Interviewer: The target is a bacterial DUF892 family protein: MSQLITTYLQDHLAGSTAGIESFDRVAEGHSDEAVRSVVAALADEVRADKASLEGIMERIGAKPSTVKNAGAWLGEKAGRLKPNERLAQRSPLSDLVELEMLVTAVHGKGLLWKGLVQLNDQRLDLAELEELARRADHQEATLEELRRSQVGKLLVE

The starting nanobody, numbered sequentially along its chain, is: QWQLVESGGGLVQAGGSLRLSCTASGFTISSFHMGWYRQTAGNEREWVAWINRLDYPIYADSVKGRFTISRDNAKNTVYLQMNSLKPEDTAVYYCAALLIDVEEGEAKLYWGQGTPVTVSS

In silico complex, binder last:
């Protein structure tokens, strides 16, 4: 088993854990009900995609990294919140920027699936990977539409 | 004036099937993400299914494999095919349309009036 493919999958698994927390945060805290509702639905799909990644890793013998998973959780918490305030403070900027983070995360997940399709390793199920790539494309397109609907908040006084 | 009108609800035995319909008037559903929600007394509305503008569906875990969302743009109608119904599926089912207005900078949900579904043991 190549160490590089194992490292690549471990990094994406850690990223998917942090990504799901970000989805949940937007689904709970976004000011627009429509955004909360749609992001909540997408969060369920993203959880299923993480489970698919875990299954792929299991089948090819790429074990999750305990150290990387802990680091991803710590980095996500430290990088997204003001040190002296809990999750109570939001602004109109939060509504936009959080969606940008979700778009970016799903795009990175899509790159994972498309990269594995290109690799065409016999241990990988190509039909499964192509479906995962299509799921990521639809998730990203929906999130980008939501993000664009929030850009006007940059002008809120 | 924009309206969403649900139909097809009713009483059904557990294990049975129902097909809900939601017909839009005043706008063309082909430009919208469409969805179904449900609500039991005293609880918040629960998401059931969405279908995006490209006809890609997503489902809540509780209904995956049993429910199918689809749309017919020619009839301006979205459907929810509900199979293998359980008493837990008893609720008022609401159709929803997601309007995303990039120029106005808003996202809004439009709701139908709901159609009751009762699944008996």
């Amino acid at each position: 088993m190549s160490q590089l493919i194992t490292t690549y999958l471990q990094d994406h698994l850690a990223g998917s854990t942090a990504g799901i927390e970000s989805f949940d945060r937007v689904a709970e805290g976004h000011s627009d009900e429509a955004v909360r509702s749609v992001v909540a639905a997408l969060a369920d799909e993203v959880r299923a995609d993480k489970a698919s990644l875990e299954g792929i890793m299991e089948r090819i013998g790429a074990k999750p990294s305990t150290v990387k998973n802990a680091g991803a959780w710590l980095g996500e918490k430290a990088g997204r919140l003001k040190p002296n305030e809990r999750l109570a403070q939001r602004s109109p900027l939060s509504d936009l920027v959080e969606l940008e983070m979700l778009v970016t995360a799903v795009h990175g997940k899509g790159l994972l699936w498309k990269g594995l399709v290109q690799l065409n390793d016999q241990r990988l199920d190509l039909a499964e990977l192509e479906e995962l790539a299509r799921r990521a494309d639809h998730q990203e397109a929906t999130l980008e539409e939501l993000r664009r609907s929030q850009v006007g908040k940059l002008l809120v006084e | 004036q924009w309206q969403l009108v649900e139909s097809g609800g009713g009483l059904v035995q557990a294990g049975g099937s129902l097909r809900l319909s939601c017909t839009a008037s005043g706008f063309t559903i082909s430009s919208f993400h469409m969805g179904w929600y449900r609500q039991t007394a005293g609880n918040e509305r629960e998401w059931v299914a969405w279908i995006n503008r490209l006809d890609y569906p997503i489902y809540a875990d509780s209904v995956k494999g049993r429910f199918t969302i689809s749309r017919d743009n020619a009839k301006n109608t979205v459907y929810l095919q509900m199979n293998s119904l359980k008493p837990e599926d008893t609720a008022v089912y609401y159709c929803a349309a997601l309007l995303i207005d990039v120029e106005e900078g808003e996202a809004k949900l439009y709701w139908g009036q709901g159609t009751p579904v009762t699944v008996s043991s």

Designer: Every structure and outcome here is a computed prediction, and none is an experimental measurement.

Interviewer: The first trial makes H33L in the binder's CDR1 and R53H in CDR2. What happens?

Designer: It ranks lower than the start. Binder H33 hydrogen-bonds to target E145, and binder R53 forms a salt bridge with the same carboxylate. The variant has no reliable pose, plausibly because leucine offers no side-chain hydrogen bond and histidine is mostly uncharged.

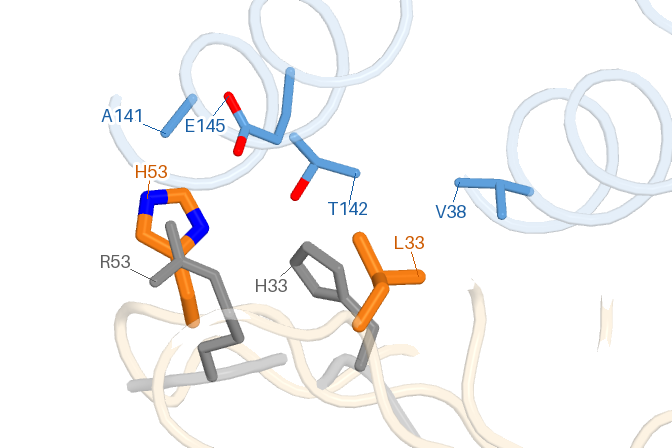
H33L and R53H near target T142 and E145, with old side chains gray, new ones orange and target residues blue. In every panel, a dashed line is a polar contact in that particular model; the description keeps to bonds found in a majority of the models.

Interviewer: What about H33R with W50M?

Designer: The pair is computed to be unfavorable. It replaces the histidine bonded to target E145 and the CDR2 ring lying against target V38. Arginine could pair with glutamate in principle, but the placement is too uncertain to tell.

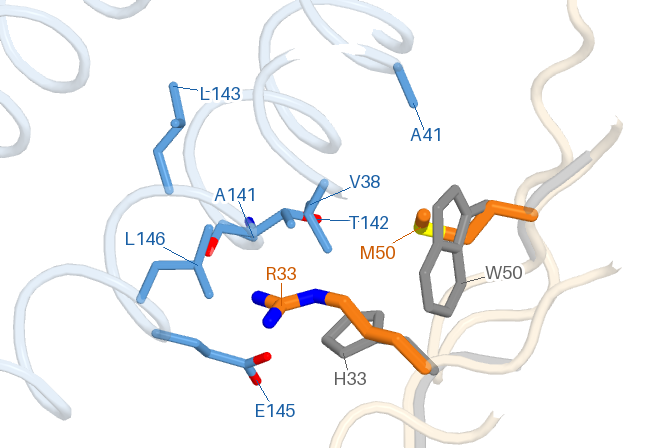
H33R and W50M laid onto the earlier pose, near target V38 and E145.

Interviewer: And L109E alone, in CDR3?

Designer: It is predicted to impair binding. Leucine rests against target A34, and with glutamate no clear binding mode emerges. A carboxylate is probably a poor partner for alanine's methyl group.

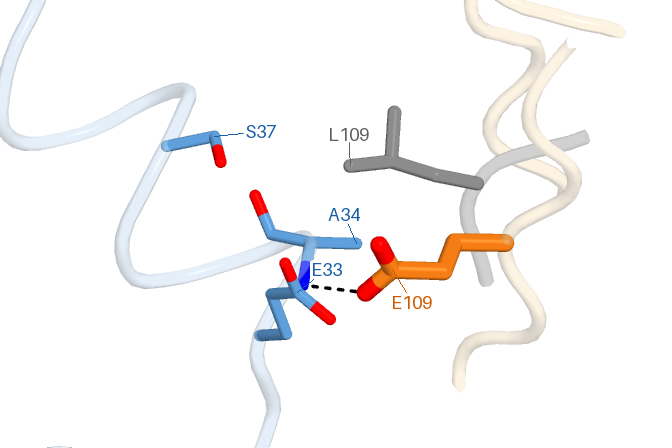
L109E beside target E33, A34 and S37.

Interviewer: How do I58F in CDR2 and I100N in CDR3 fare?

Designer: They rank about level with the start, which remains the current lead. Binder position 58 keeps target E45 and trades A41 for L42 and H138, while position 100 leaves target E145 and L146 for S149. The CDR3 backbone gains hydrogen bonds to target D32 and K153, but target R148 loses binder V102 and lies near the similarly charged binder R53. Gains and losses may cancel.

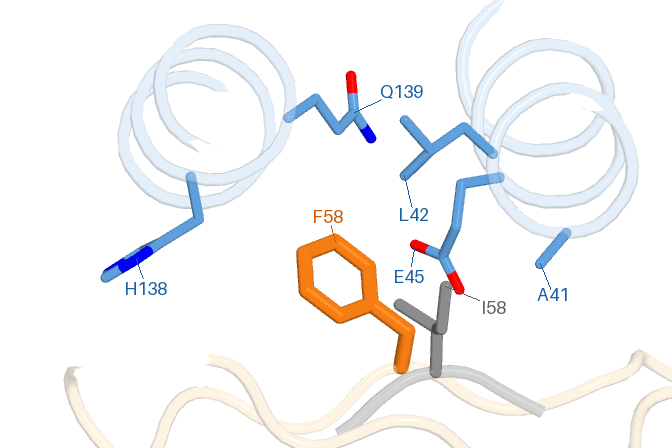
I58F among target A41, L42, E45 and H138.

Interviewer: What does E106Y do in CDR3?

Designer: It ranks higher and becomes the current lead. The glutamate shares a backbone-to-backbone hydrogen bond with target S149, whereas the tyrosine only grazes that residue. The contacts don't explain the gain.

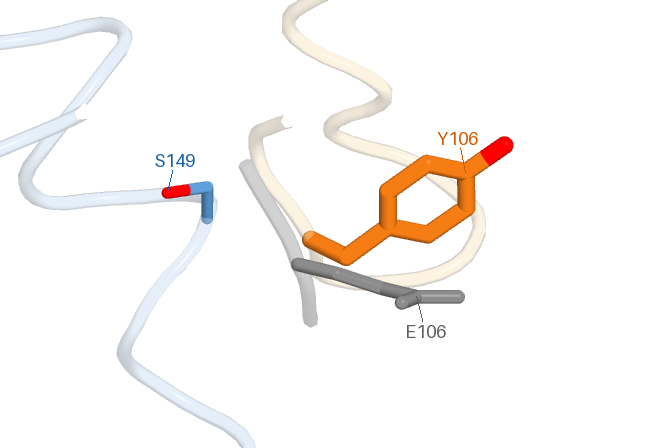
E106Y beside target S149.

Interviewer: Suppose its neighbors change, with G105S and A107Y?

Designer: That ranks far lower. Binder G105 sits lightly against target S149, and binder A107 against target A34, L146 and S149. The variant cannot be placed reliably, perhaps because a ring at position 107 crowds the interface, though the serine could also contribute.

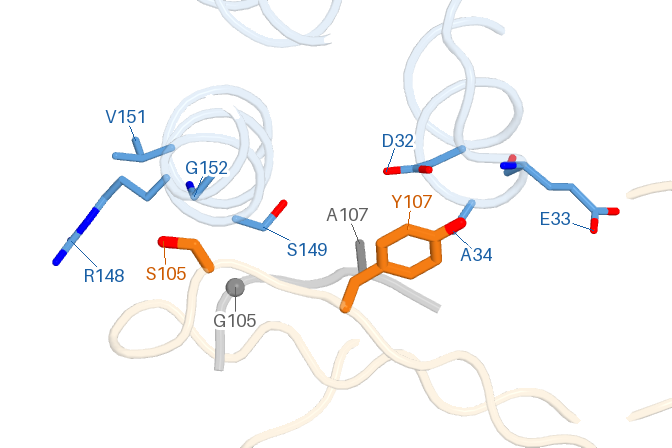
G105S and A107Y near target A34, S149 and G152.

Interviewer: What comes of R53T with I58A?

Designer: Binding is predicted to be greatly impaired, with no settled pose. Threonine cannot reproduce arginine's salt bridge to target E145, and alanine lacks isoleucine's reach toward target E45. Either loss could be responsible.

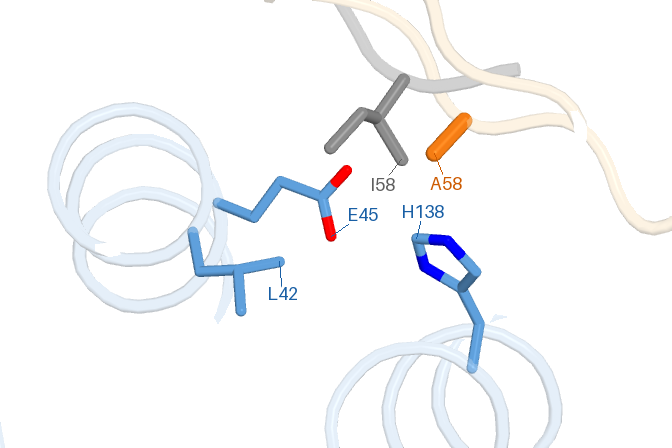
I58A near target L42, E45 and H138.

Interviewer: And Y56A in CDR2 with L98D in CDR3?

Designer: They are computed to be strongly unfavorable. In the current lead, Y56 hydrogen-bonds to target E131 and lies against R135 and H138, while binder L98 covers target V38. Removing the ring and putting a charge beside valine could each explain why the docking becomes uncertain.

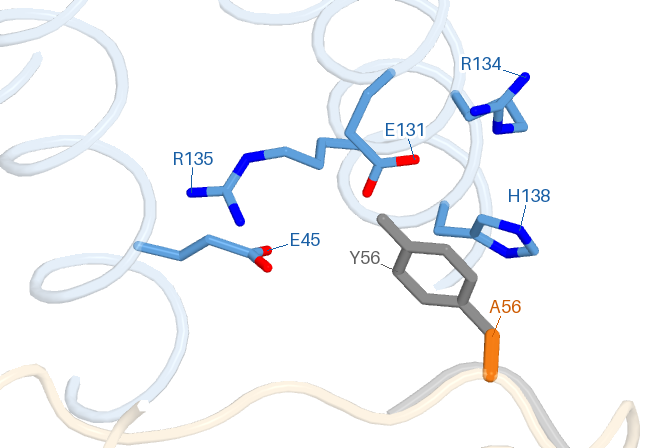
Y56A laid onto the earlier pose, near target E131, R135 and H138.

Interviewer: How about H33F with Y56D?

Designer: This trial ranks far below the current lead and yields no dependable complex. Phenylalanine has no donor for target E145. Aspartate gives up the ring against target H138 and may be repelled by target E131.

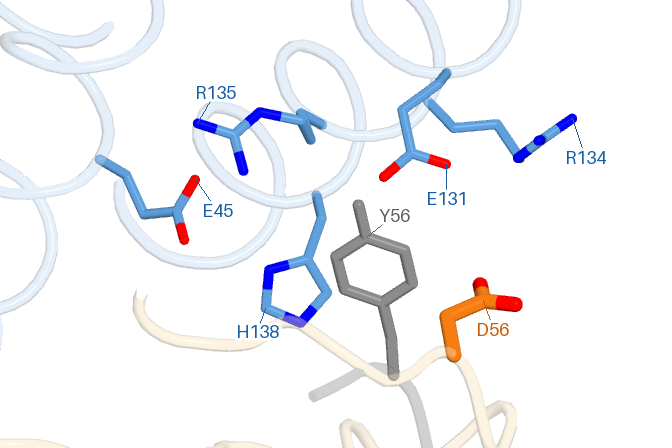
Y56D near target E131, R135 and H138.

Interviewer: What happens with V102D and Y106S, both in CDR3?

Designer: The ranking is about unchanged, so neither is kept. Aspartate turns valine's packing against target R148 into a salt bridge, and serine's backbone bonds to that of target S149. Packing is added at target S37, A41 and S149, and binder K64 no longer sits near the like charge of target R135. Possibly offsetting this, binder W47 loses target D44 and binder Y56 loses its bond to target E131.

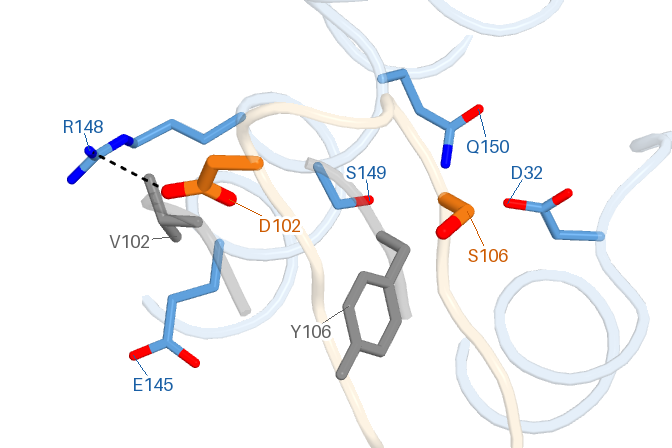
V102D and Y106S near target R148 and S149.

Interviewer: And Y106H by itself?

Designer: It ranks lower, and the pose becomes doubtful. Tyrosine only brushes target S149, so the contacts offer little reason for its advantage over histidine.

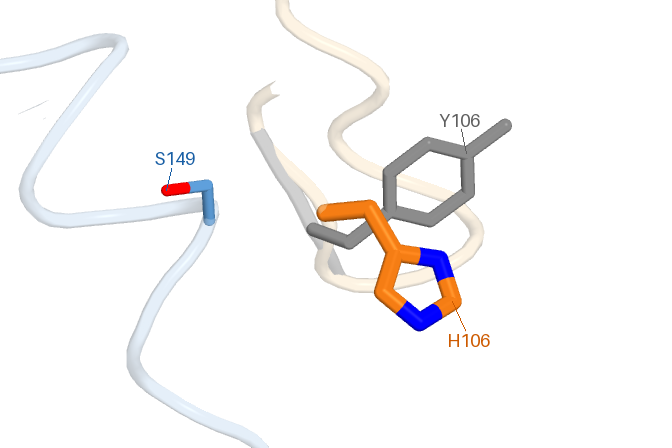
Y106H beside target S149.

Interviewer: Where does N52H with L98E land?

Designer: It is computed to be highly unfavorable. Binder N52, in CDR2, hydrogen-bonds to target H138, and binder L98 meets target V38. The new side chains cannot be located with confidence. As with L98D, an acid beside valine is a plausible cause, though neither acid is tried alone.

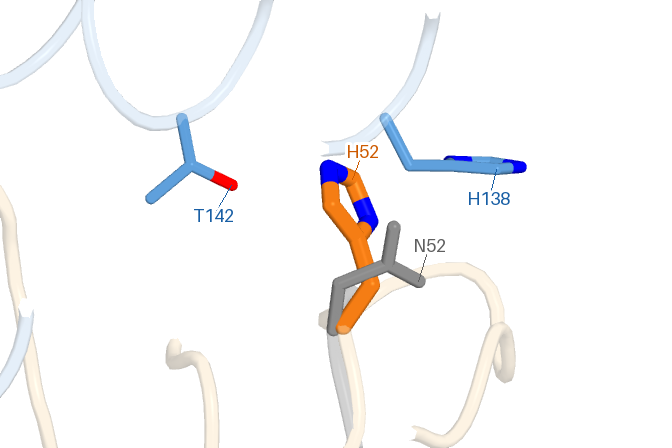
N52H laid onto the earlier pose, near target H138 and T142.

Interviewer: What about Y56W with A107Y?

Designer: A large impairment of binding is predicted, with no trustworthy pose. Tryptophan stays aromatic but lacks tyrosine's hydroxyl for target E131. A107Y again adds bulk near target A34, L146 and S149, so crowding is possible but unproven.

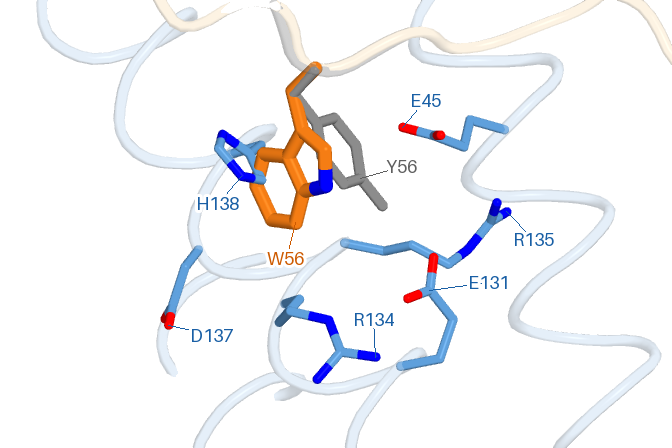
Y56W laid onto the earlier pose, near target E131, R135 and H138.

Interviewer: How does H33W do alongside I58Q?

Designer: The pair ranks much lower, and its placement is unresolved. Tryptophan's donor may be badly positioned for target E145, while glutamine makes the side chain lying against target E45 polar. Their effects can't be separated.

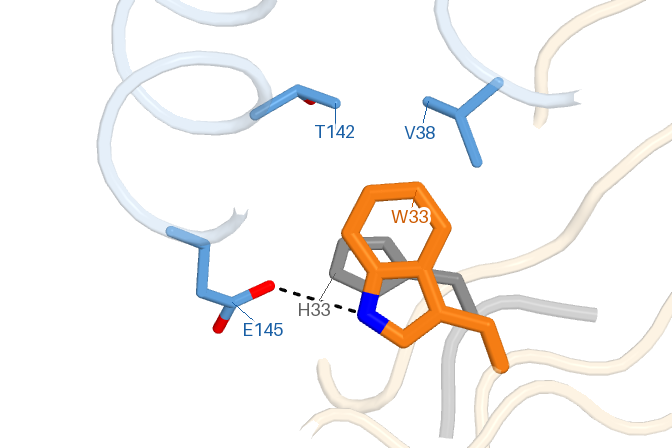
H33W near target V38, T142 and E145.

Interviewer: What does the single replacement L109I do?

Designer: It ranks about the same, and the current lead keeps its leucine. Isoleucine rests against target A34 just as leucine does. Together with L109E, this suggests that nonpolar character matters more here than the exact branching of the side chain.

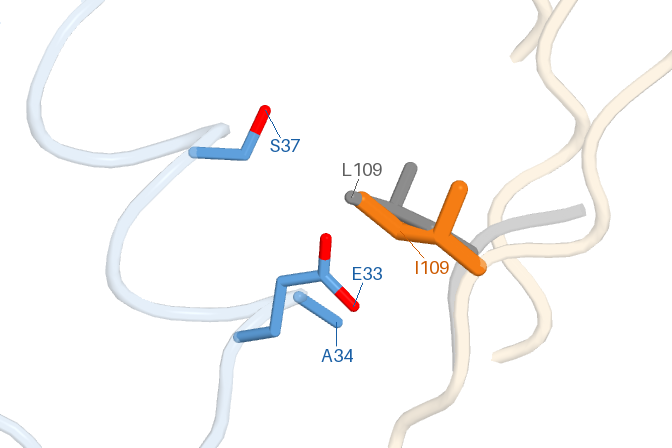
L109I beside target E33, A34 and S37.

Interviewer: And H33Y alongside G105Y?

Designer: They are predicted to improve binding greatly, and both join E106Y in the current lead. Binder Y33 keeps the hydrogen bond to target E145 and adds packing against T142. Binder Y105 settles onto target G152, where the absence of a side chain can let a ring approach the helix. Framework Y37 of the binder loses its hydrogen bond to target S37. The extra packing probably outweighs that, but neither tyrosine can take sole credit.

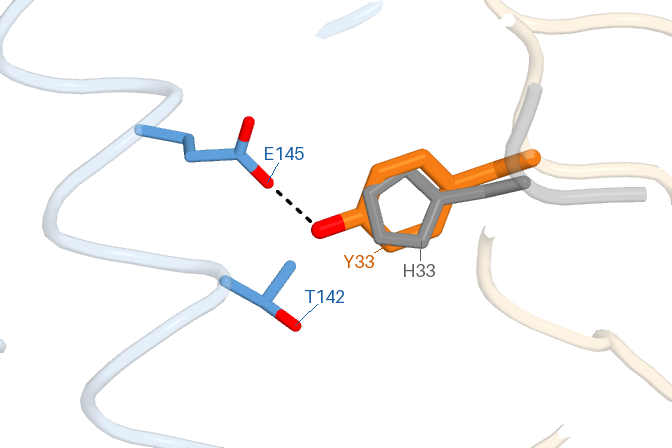
H33Y beside target T142 and E145.

Interviewer: What follows from D101S with Y105S in CDR3?

Designer: That ranks far lower. Binder position 101 hardly meets target S149 either way. Binder S105 hydrogen-bonds to the backbone of target G152, and binder Y56 gains contact with target R134, but the ring on G152 is gone. Lost packing seems the likelier cause, although both replacements come together.

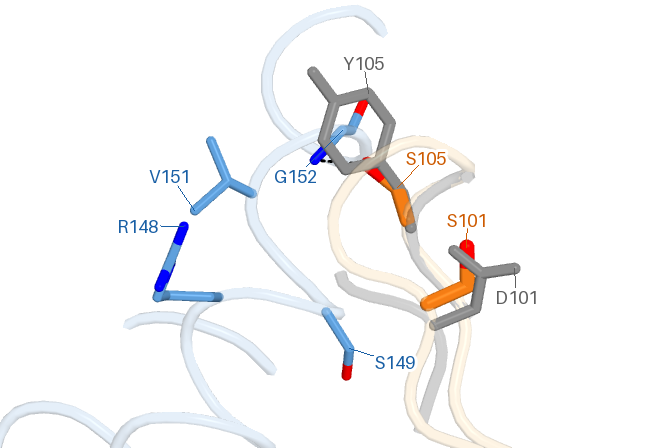
Y105S and D101S near target S149 and G152.

Interviewer: And L54D in CDR2 with D101N?

Designer: The combination is computed to be favorable and becomes the current lead. Binder position 54 has no persistent target contact before or after, and binder N101 skims target S149 just as aspartate does. The contacts leave this improvement unexplained.

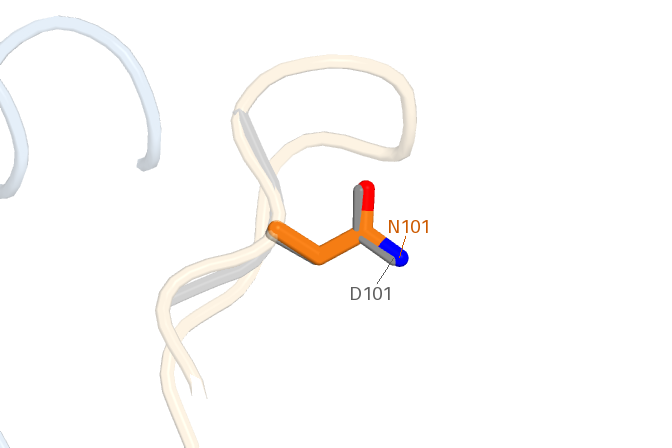
D101N, with no target residue close enough to be drawn.

Interviewer: Which design ranks highest overall?

Designer: The one carrying H33Y, L54D, D101N, G105Y and E106Y, which ranks far above the start and has a confidently predicted interface. Its sequence is: QWQLVESGGGLVQAGGSLRLSCTASGFTISSFYMGWYRQTAGNEREWVAWINRDDYPIYADSVKGRFTISRDNAKNTVYLQMNSLKPEDTAVYYCAALLINVEEYYAKLYWGQGTPVTVSS

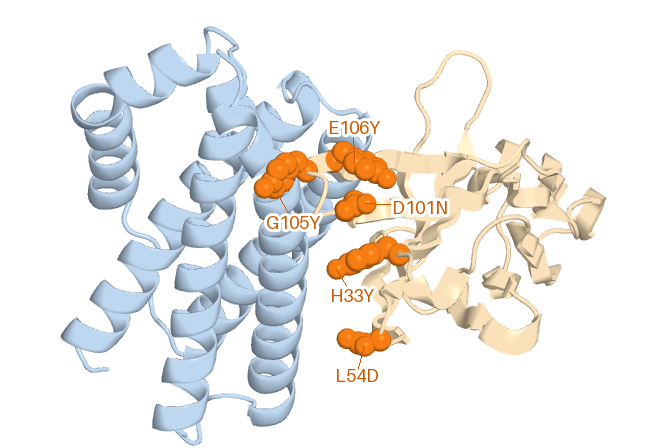
The whole final complex, with the target pale blue, the binder pale orange and the side chains that differ from the start as orange spheres.

Interviewer: What does this target want from a binder?

Designer: The predictions favor meeting target E145 with both a hydrogen-bond donor and a positive charge, supplied by binder Y33 and R53. They also favor tyrosine rings against the helices, with binder Y33 on target T142, Y56 on target H138 and Y105 on target G152. Nonpolar side chains carry much of the rest: binder L98 on target V38, leucine or isoleucine at 109 on target A34, I58 on target E45, I100 on target E145 and L146, and framework W47 on target A41 and D44.

Binder position 102 appears to accept either valine or aspartate beside target R148. At binder position 106, whose backbone bonds to target S149 in the final design, tyrosine ranks above glutamate and histidine.

The predictions disfavor an acid at binder position 109. Variants with an acid at 98, a bulky ring at 107, or a replacement of R53 or Y56 also rank lower, though those warnings rest on paired replacements and are less certain.